# Substitutions in a minibinder against a DUF4377 domain-containing protein

The target is a DUF4377 domain-containing protein from unclassified Limnohabitans.

Target sequence: MFIRLFLSSLLFISIQANAGICTREYAPVCGQLPHQSQTFSNRCMMKDAGASWVSDGECPAAHSNAPAKDITLTVAAHDVACMGAAPMRCLQVKEGKALTWSNFYSPIEGFTFTPGVQYKLLVRATPTANPPADMADTRYQLVRVLSRQPTPP

Starting binder sequence: QSVKDQLSPEELAEYKYLIDLLVDMGDVENKQDLRDFLYALIKENGLNVDFEDFYEIMLEYMYKKMQ

In silico complex, binder last:
Amino acid sequence: MFIRLFLSSLLFISIQANAGICTREYAPVCGQLPHQSQTFSNRCMMKDAGASWVSDGECPAAHSNAPAKDITLTVAAHDVACMGAAPMRCLQVKEGKALTWSNFYSPIEGFTFTPGVQYKLLVRATPTANPPADMADTRYQLVRVLSRQPTPP
Amino acid sequence: QSVKDQLSPEELAEYKYLIDLLVDMGDVENKQDLRDFLYALIKENGLNVDFEDFYEIMLEYMYKKMQ
């Protein structure tokens, strides 16, 4: 009698655990990733993306005066579903010899991603001076494709 | 014959800049990494250069920068 009621409660708990890594509460924070700062909808989403806390609220425009910088990005052969300010698709990238893939929340201007191809890119990162609130703090432009490698079977 | 005859000084300087950047980023750490990069560079840009000549020039440049 009482054991079956208890099993129903356990199923309820399991659903909660699977659905709720992060709530959808909007309490924005600024997080730092290896290649960009990003506004996350809350602290849980920031931690889930692997970003380090910078400040409460949306990211400030503090990157405005830094010069443009050329970087290399390795782009994985697949993108992933991710959560920025809203649901989106993120490229998976490594900067230099980084050991793990990171979500990339910005477009790369001039780059067309092809599923099934791993890329190495030269990208120009230009900090945005005093960006409007709805604008990213860094602009990324493809300078050239350094290599393309189809994913081996 | 010579890469210096087949590439402009500006093109050669740009490729040297790319090698400096790749070394600084850790993308090129050894001779095989350099070969892989230069092969890809020739392929992506359709360069009409002898691979071994290009490799020798860039390897020598890389060694000078590392001294």

All structures and binding effects described here are computed predictions, not measurements.

## Gly26Leu

What happens when Gly26, in the binder's loop, becomes leucine? The variant is predicted to bind worse and is set aside. The glycine backbone hydrogen-bonds to target Lys97, whereas the leucine variant cannot be placed reliably on the target. The loop may need a backbone shape that glycine adopts most easily.

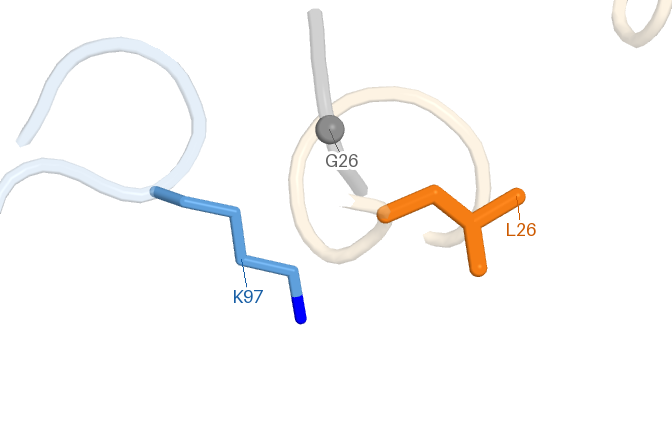
Gly26Leu laid onto the parent's pose, with the old residue in gray, the new one in orange and target Lys97 in blue. Each close-up shows one of several predicted models, with close polar atoms joined by dashes; the text counts only contacts that most of the models share.

## Asp27Tyr

How does tyrosine fare in place of the neighboring Asp27? Predicted binding is worse, so aspartate stays. It hydrogen-bonds to target Thr72, rests against Gly96 and forms a salt bridge with Lys120. Tyrosine gives no dependable pose, and either its bulk or its lack of charge could be responsible.

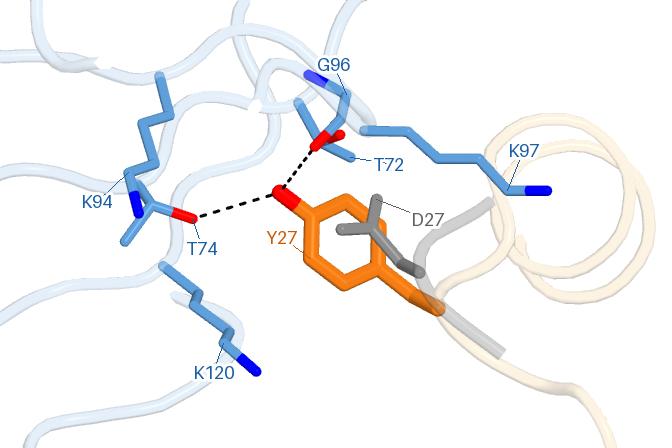
Asp27Tyr with nearby target residues, including Thr72, Gly96 and Lys120.

## Asp27Ser

What about a small polar residue here? Asp27Ser is also predicted to bind worse and is dropped. Its placement is too uncertain to read contacts from, but serine cannot replace the salt bridge to target Lys120, which suggests that size is not the only issue.

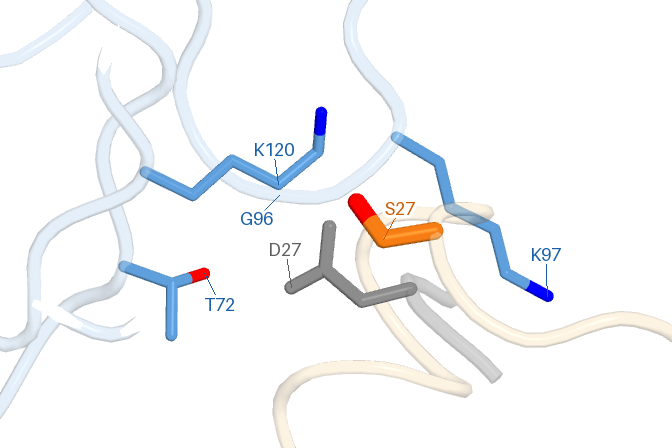
Asp27Ser with target Thr72, Gly96, Lys97 and Lys120.

## Gly26Tyr

Does an aromatic ring suit binder position 26? Gly26Tyr is predicted to bind worse, leaving the starting sequence in place. Glycine's backbone hydrogen bond to target Lys97 gives way to an uncertain pose, as it does with leucine.

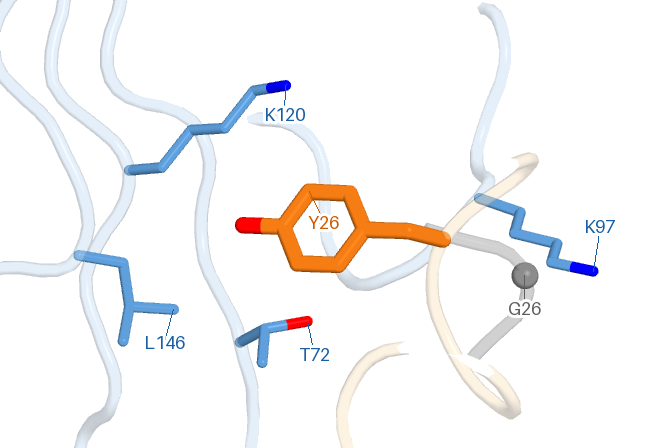
Gly26Tyr with target Thr72, Lys97, Lys120 and Leu146.

## Leu21Ile

What follows when Leu21, in the binder's first helix, becomes its isomer isoleucine? This variant is predicted to bind better and becomes the parent sequence. Leucine lies against target Asp70, while isoleucine also reaches Ile71 and Leu122. Branching closer to the backbone appears to fit these strands more snugly. Elsewhere, binder Glu44 gains contact with target Leu146.

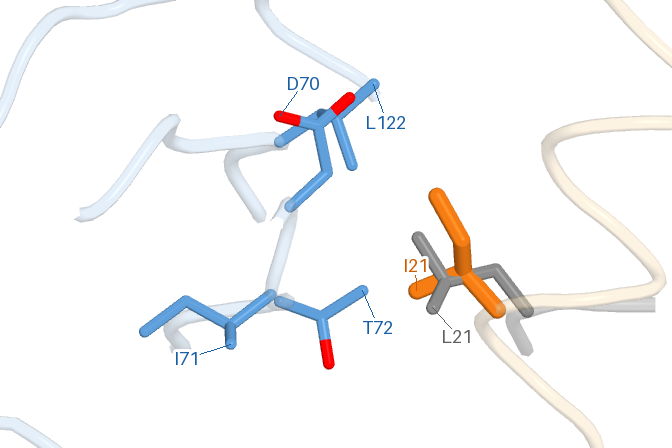
Leu21Ile with target Asp70, Ile71, Thr72 and Leu122.

## Asn45Gln

In the binder's second helix, what does lengthening Asn45 to glutamine do? Predicted binding is better, and Gln45 joins Ile21 in the parent sequence. Asparagine only grazes target Arg144. Glutamine lies against that arginine and hydrogen-bonds both to it and to the backbone of target Val145, so the extra methylene probably brings the amide within reach. Binder Leu41 also comes to rest on target Leu146.

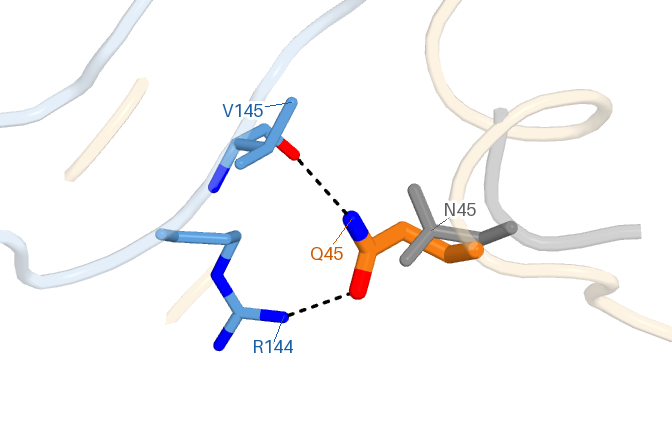
Asn45Gln with target Arg144 and Val145.

## Gly26Tyr alongside Ile21 and Gln45

How does Gly26Tyr behave in this updated parent sequence? It is predicted to bind far worse, again without a reliable pose, and is discarded. Gly26 now only brushes target Lys97, so its value probably lies in the shape or close fit of the loop more than in a direct contact.

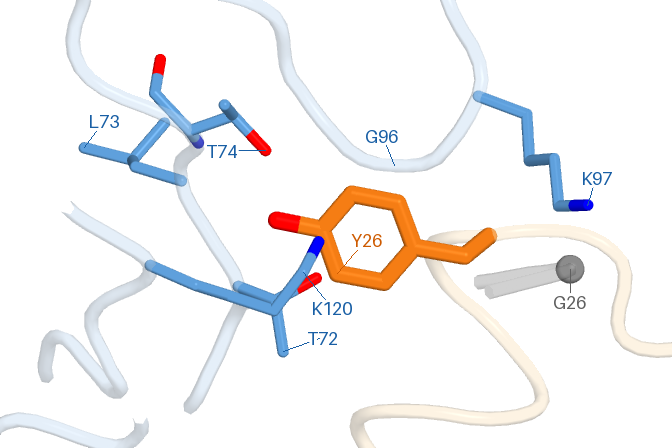
Gly26Tyr laid onto the parent's pose, with target residues including Thr72, Gly96, Lys97 and Lys120.

## Leu22Tyr

What if binder Leu22 grows into tyrosine? The variant is predicted to bind worse, so leucine remains. Leucine hardly meets target Thr72, while tyrosine presses against both Thr72 and Leu146. However, binder Leu41 loses its contact with target Leu146, and binder Gln45 its hydrogen bond to target Arg144. The ring seems to make its contacts at the expense of more useful ones.

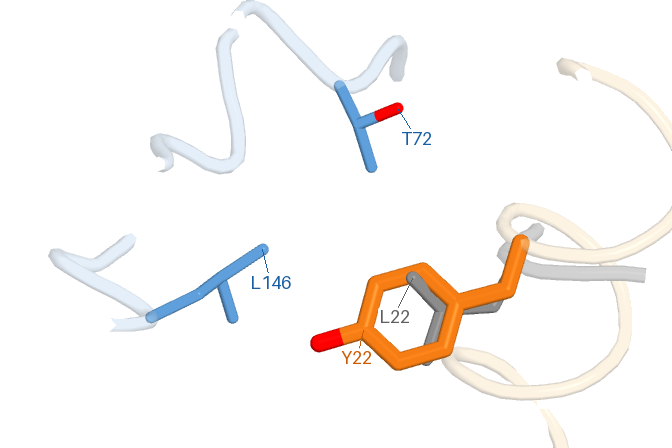
Leu22Tyr with target Thr72 and Leu146.

## Tyr15Phe

Does the hydroxyl of binder Tyr15 matter? With phenylalanine, predicted binding is about the same, and the parent sequence keeps tyrosine. Both rings merely skim target Arg144, so the hydroxyl appears to contribute little.

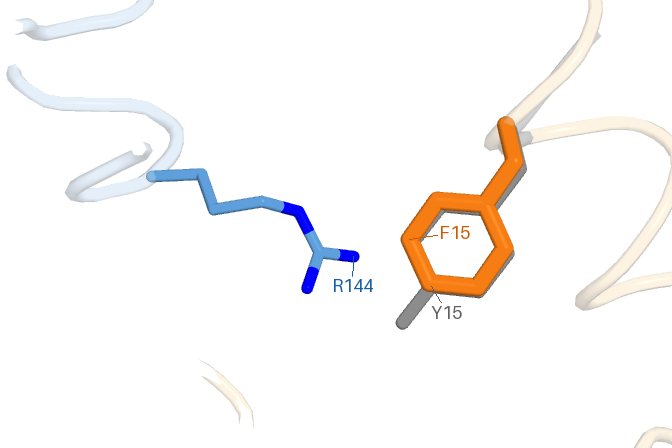
Tyr15Phe with target Arg144.

## Asp27Asn

What happens when binder Asp27 keeps its shape but becomes neutral asparagine? The substitution is predicted to bind worse and is not kept. Asparagine retains the hydrogen bond to target Thr72 and the contact with Gly96, and adds a hydrogen bond to the Gly96 backbone. Binder Met25 also gains a backbone hydrogen bond with target Lys97.

Yet the salt bridge to target Lys120 disappears, as does one between binder Asp33 and target Lys97. The added hydrogen bonds apparently do not repay the lost charge pairs.

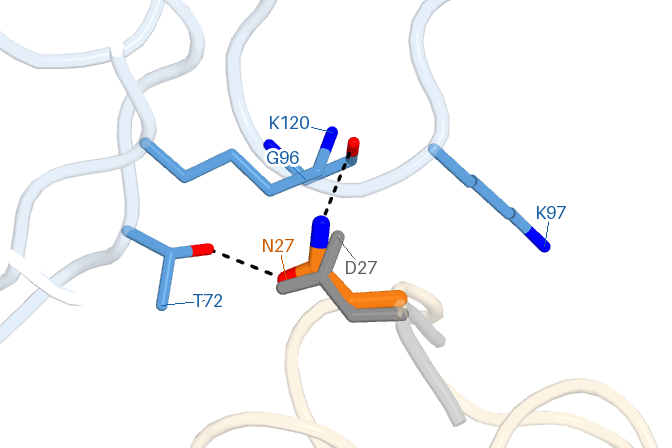
Asp27Asn with target Thr72, Gly96, Lys97 and Lys120.

## Phe37Val

How does valine compare with Phe37 in the binder's second helix? It is predicted to bind worse, and phenylalanine stays. The ring sits against target Leu146, whereas valine makes no lasting contact with the target. Although hydrophobic, valine is probably too short to span the gap.

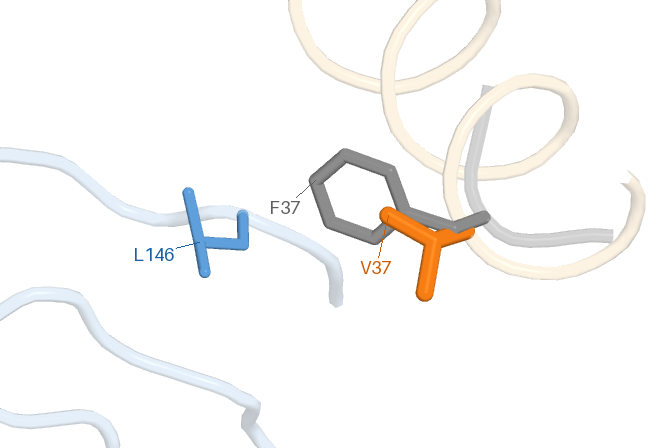
Phe37Val with target Leu146.

## Tyr17Arg

What comes of replacing binder Tyr17 with arginine? This step leaves predicted binding essentially unchanged, and tyrosine is retained. Tyrosine leans on target Asp70 and hydrogen-bonds to it. Arginine forms a salt bridge there instead, but brings its positive charge close to target Arg124. Attraction and repulsion may roughly cancel.

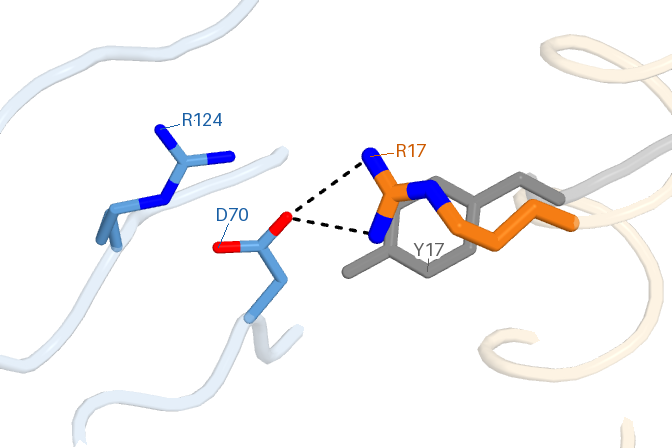
Tyr17Arg with target Asp70 and Arg124.

## Asp27Thr

Can threonine stand in for binder Asp27? The variant is predicted to bind far worse and is set aside. Aspartate's hydrogen bond to target Thr72 and salt bridge to Lys120 give way to glancing contacts with Thr72, Gly96 and Lys97. Binder Leu22 settles against target Thr72, but binder Ile21 loses target Leu122, suggesting that the disturbance spreads into the first helix.

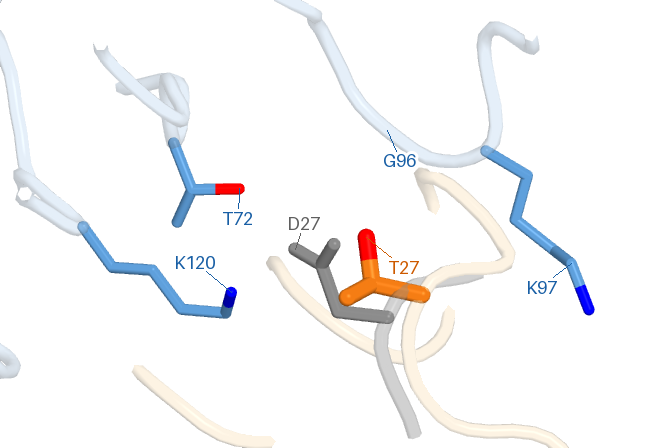
Asp27Thr with target Thr72, Gly96, Lys97 and Lys120.

## Tyr15Gln

What does glutamine do in place of binder Tyr15? Predicted binding is far worse, so tyrosine stays. The variant has no trustworthy pose, and tyrosine's faint contact with target Arg144 does not explain so large an effect. Since phenylalanine is tolerated, the ring may support the binder's own fold.

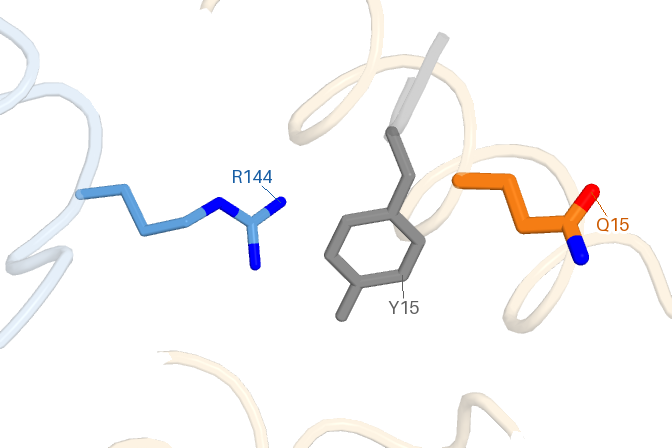
Tyr15Gln laid onto the parent's pose, with target Arg144.

## Tyr17Leu

How does binder position 17 respond to leucine? Tyr17Leu is predicted to bind far worse and is dropped. Tyrosine's hydrogen bond and packing with target Asp70 vanish, with no steady contact replacing them. Together with the arginine result, this suggests a need for a long side chain that can donate a hydrogen bond to the carboxylate.

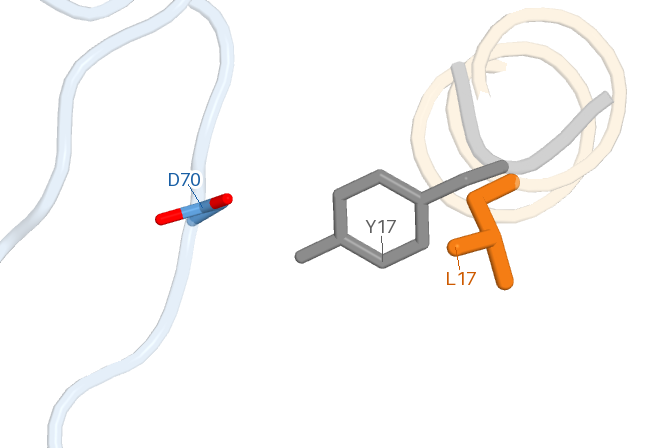
Tyr17Leu with target Asp70.

## Glu44Gln

What if binder Glu44 is exchanged for its amide, glutamine? The variant is predicted to bind worse, and glutamate remains. Both residues lie along target Val145, Leu146, Ser147 and Arg148, but only glutamate forms a salt bridge with Arg148. With the packing preserved, charge is the likely difference.

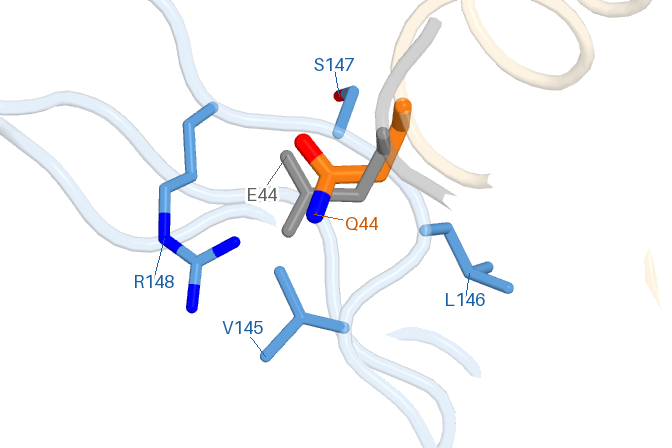
Glu44Gln with target Val145, Leu146, Ser147 and Arg148.

## Gly26Pro

How does the binder's loop take to proline in place of Gly26? Predicted binding is far worse, and glycine is kept. Glycine lightly touches target Lys97, while the proline variant cannot be positioned with confidence. Proline restricts the backbone and removes its amide hydrogen, either of which could upset the loop.

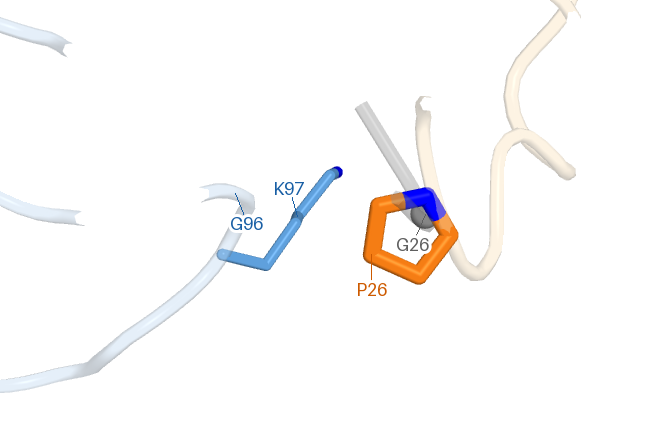
Gly26Pro laid onto the parent's pose, with target Gly96 and Lys97.

## Glu44Leu

Does a hydrophobic side chain suit binder position 44? Glu44Leu is predicted to bind far worse and is discarded. Leucine still meets target Val145, Leu146 and Arg148, but lacks the salt bridge and the Ser147 contact. Packing is also lost between binder Ile21 and target Ile71, binder Leu41 and target Leu146, and binder Gln45 and target Arg144. This wider loosening may explain why leucine costs more than glutamine.

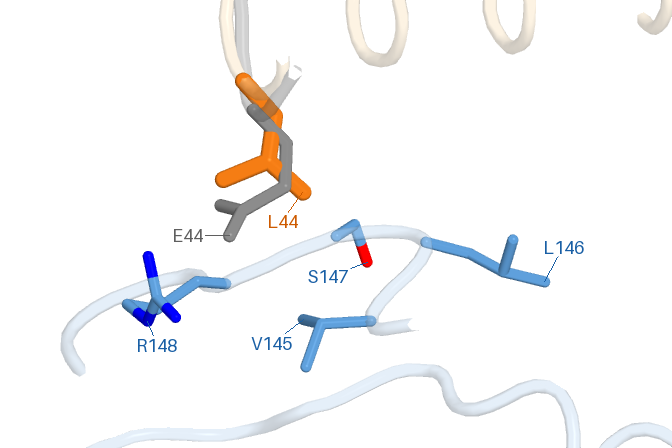
Glu44Leu with target Val145, Leu146, Ser147 and Arg148.

## Leu41Phe

What happens when binder Leu41 becomes phenylalanine? The variant is predicted to bind better, and the substitution is carried forward. Both side chains rest on target Leu146, and binder Leu18 loses its contact with target Leu122, so the contacts alone do not explain the gain. The broader ring may cover target Leu146 more fully.

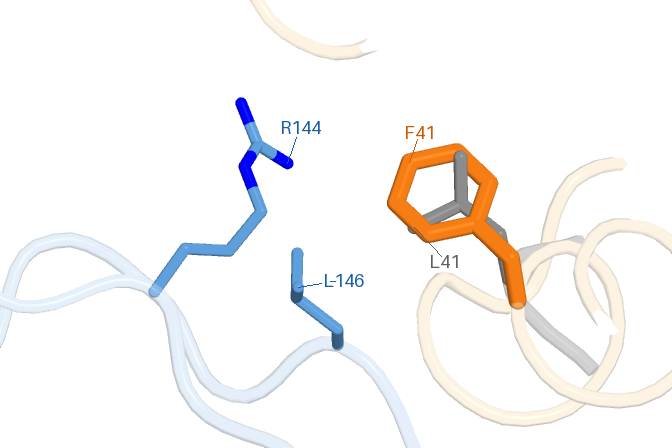
Leu41Phe with target Arg144 and Leu146.

## Leu21Ile, Asn45Gln and Leu41Phe together

The best design of the series carries these three substitutions. It has a confidently modelled interface and is predicted to bind far better than the start.

Final binder sequence: QSVKDQLSPEELAEYKYLIDILVDMGDVENKQDLRDFLYAFIKEQGLNVDFEDFYEIMLEYMYKKMQ

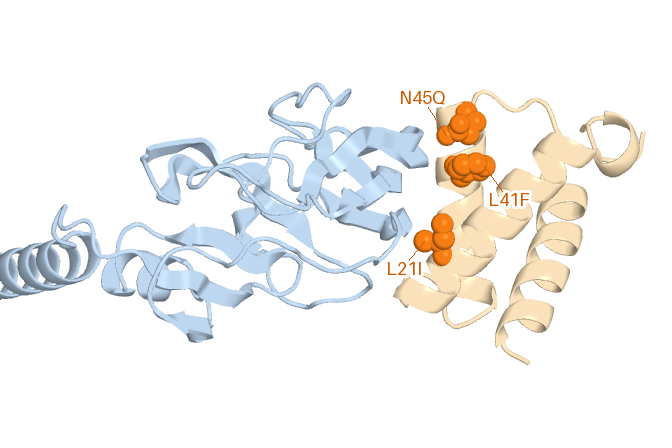
The whole final complex, with the target in pale blue, the binder in pale orange and the side chains that differ from the start as orange spheres.

## What this target wants from a binder

The predictions favor well-fitted hydrophobic side chains over the target's strands. Isoleucine at binder position 21 meets target Asp70, Ile71 and Leu122, while phenylalanines at 37 and 41 join binder Leu18 around target Leu146.

Around this patch, they favor polar groups with suitable reach and charge. Binder Asp27 pairs with target Thr72 and Lys120, and binder Glu44 with target Arg148, and every neutral replacement tried at either position is predicted to bind worse. Glutamine at 45 reaches target Arg144 and the Val145 backbone, and tyrosine or arginine at 17 serves target Asp70. The final model also has salt bridges from binder Glu14 to target Arg144 and from binder Glu29 and Asp33 to target Lys97, though no step tests these directly.

The predictions also favor keeping glycine at binder position 26 and an aromatic ring at 15, probably for the binder's own shape. They argue against removing the charge at 27 or 44, shrinking 37 to valine, placing leucine at 17, or adding a tyrosine at 22 that unsettles other contacts.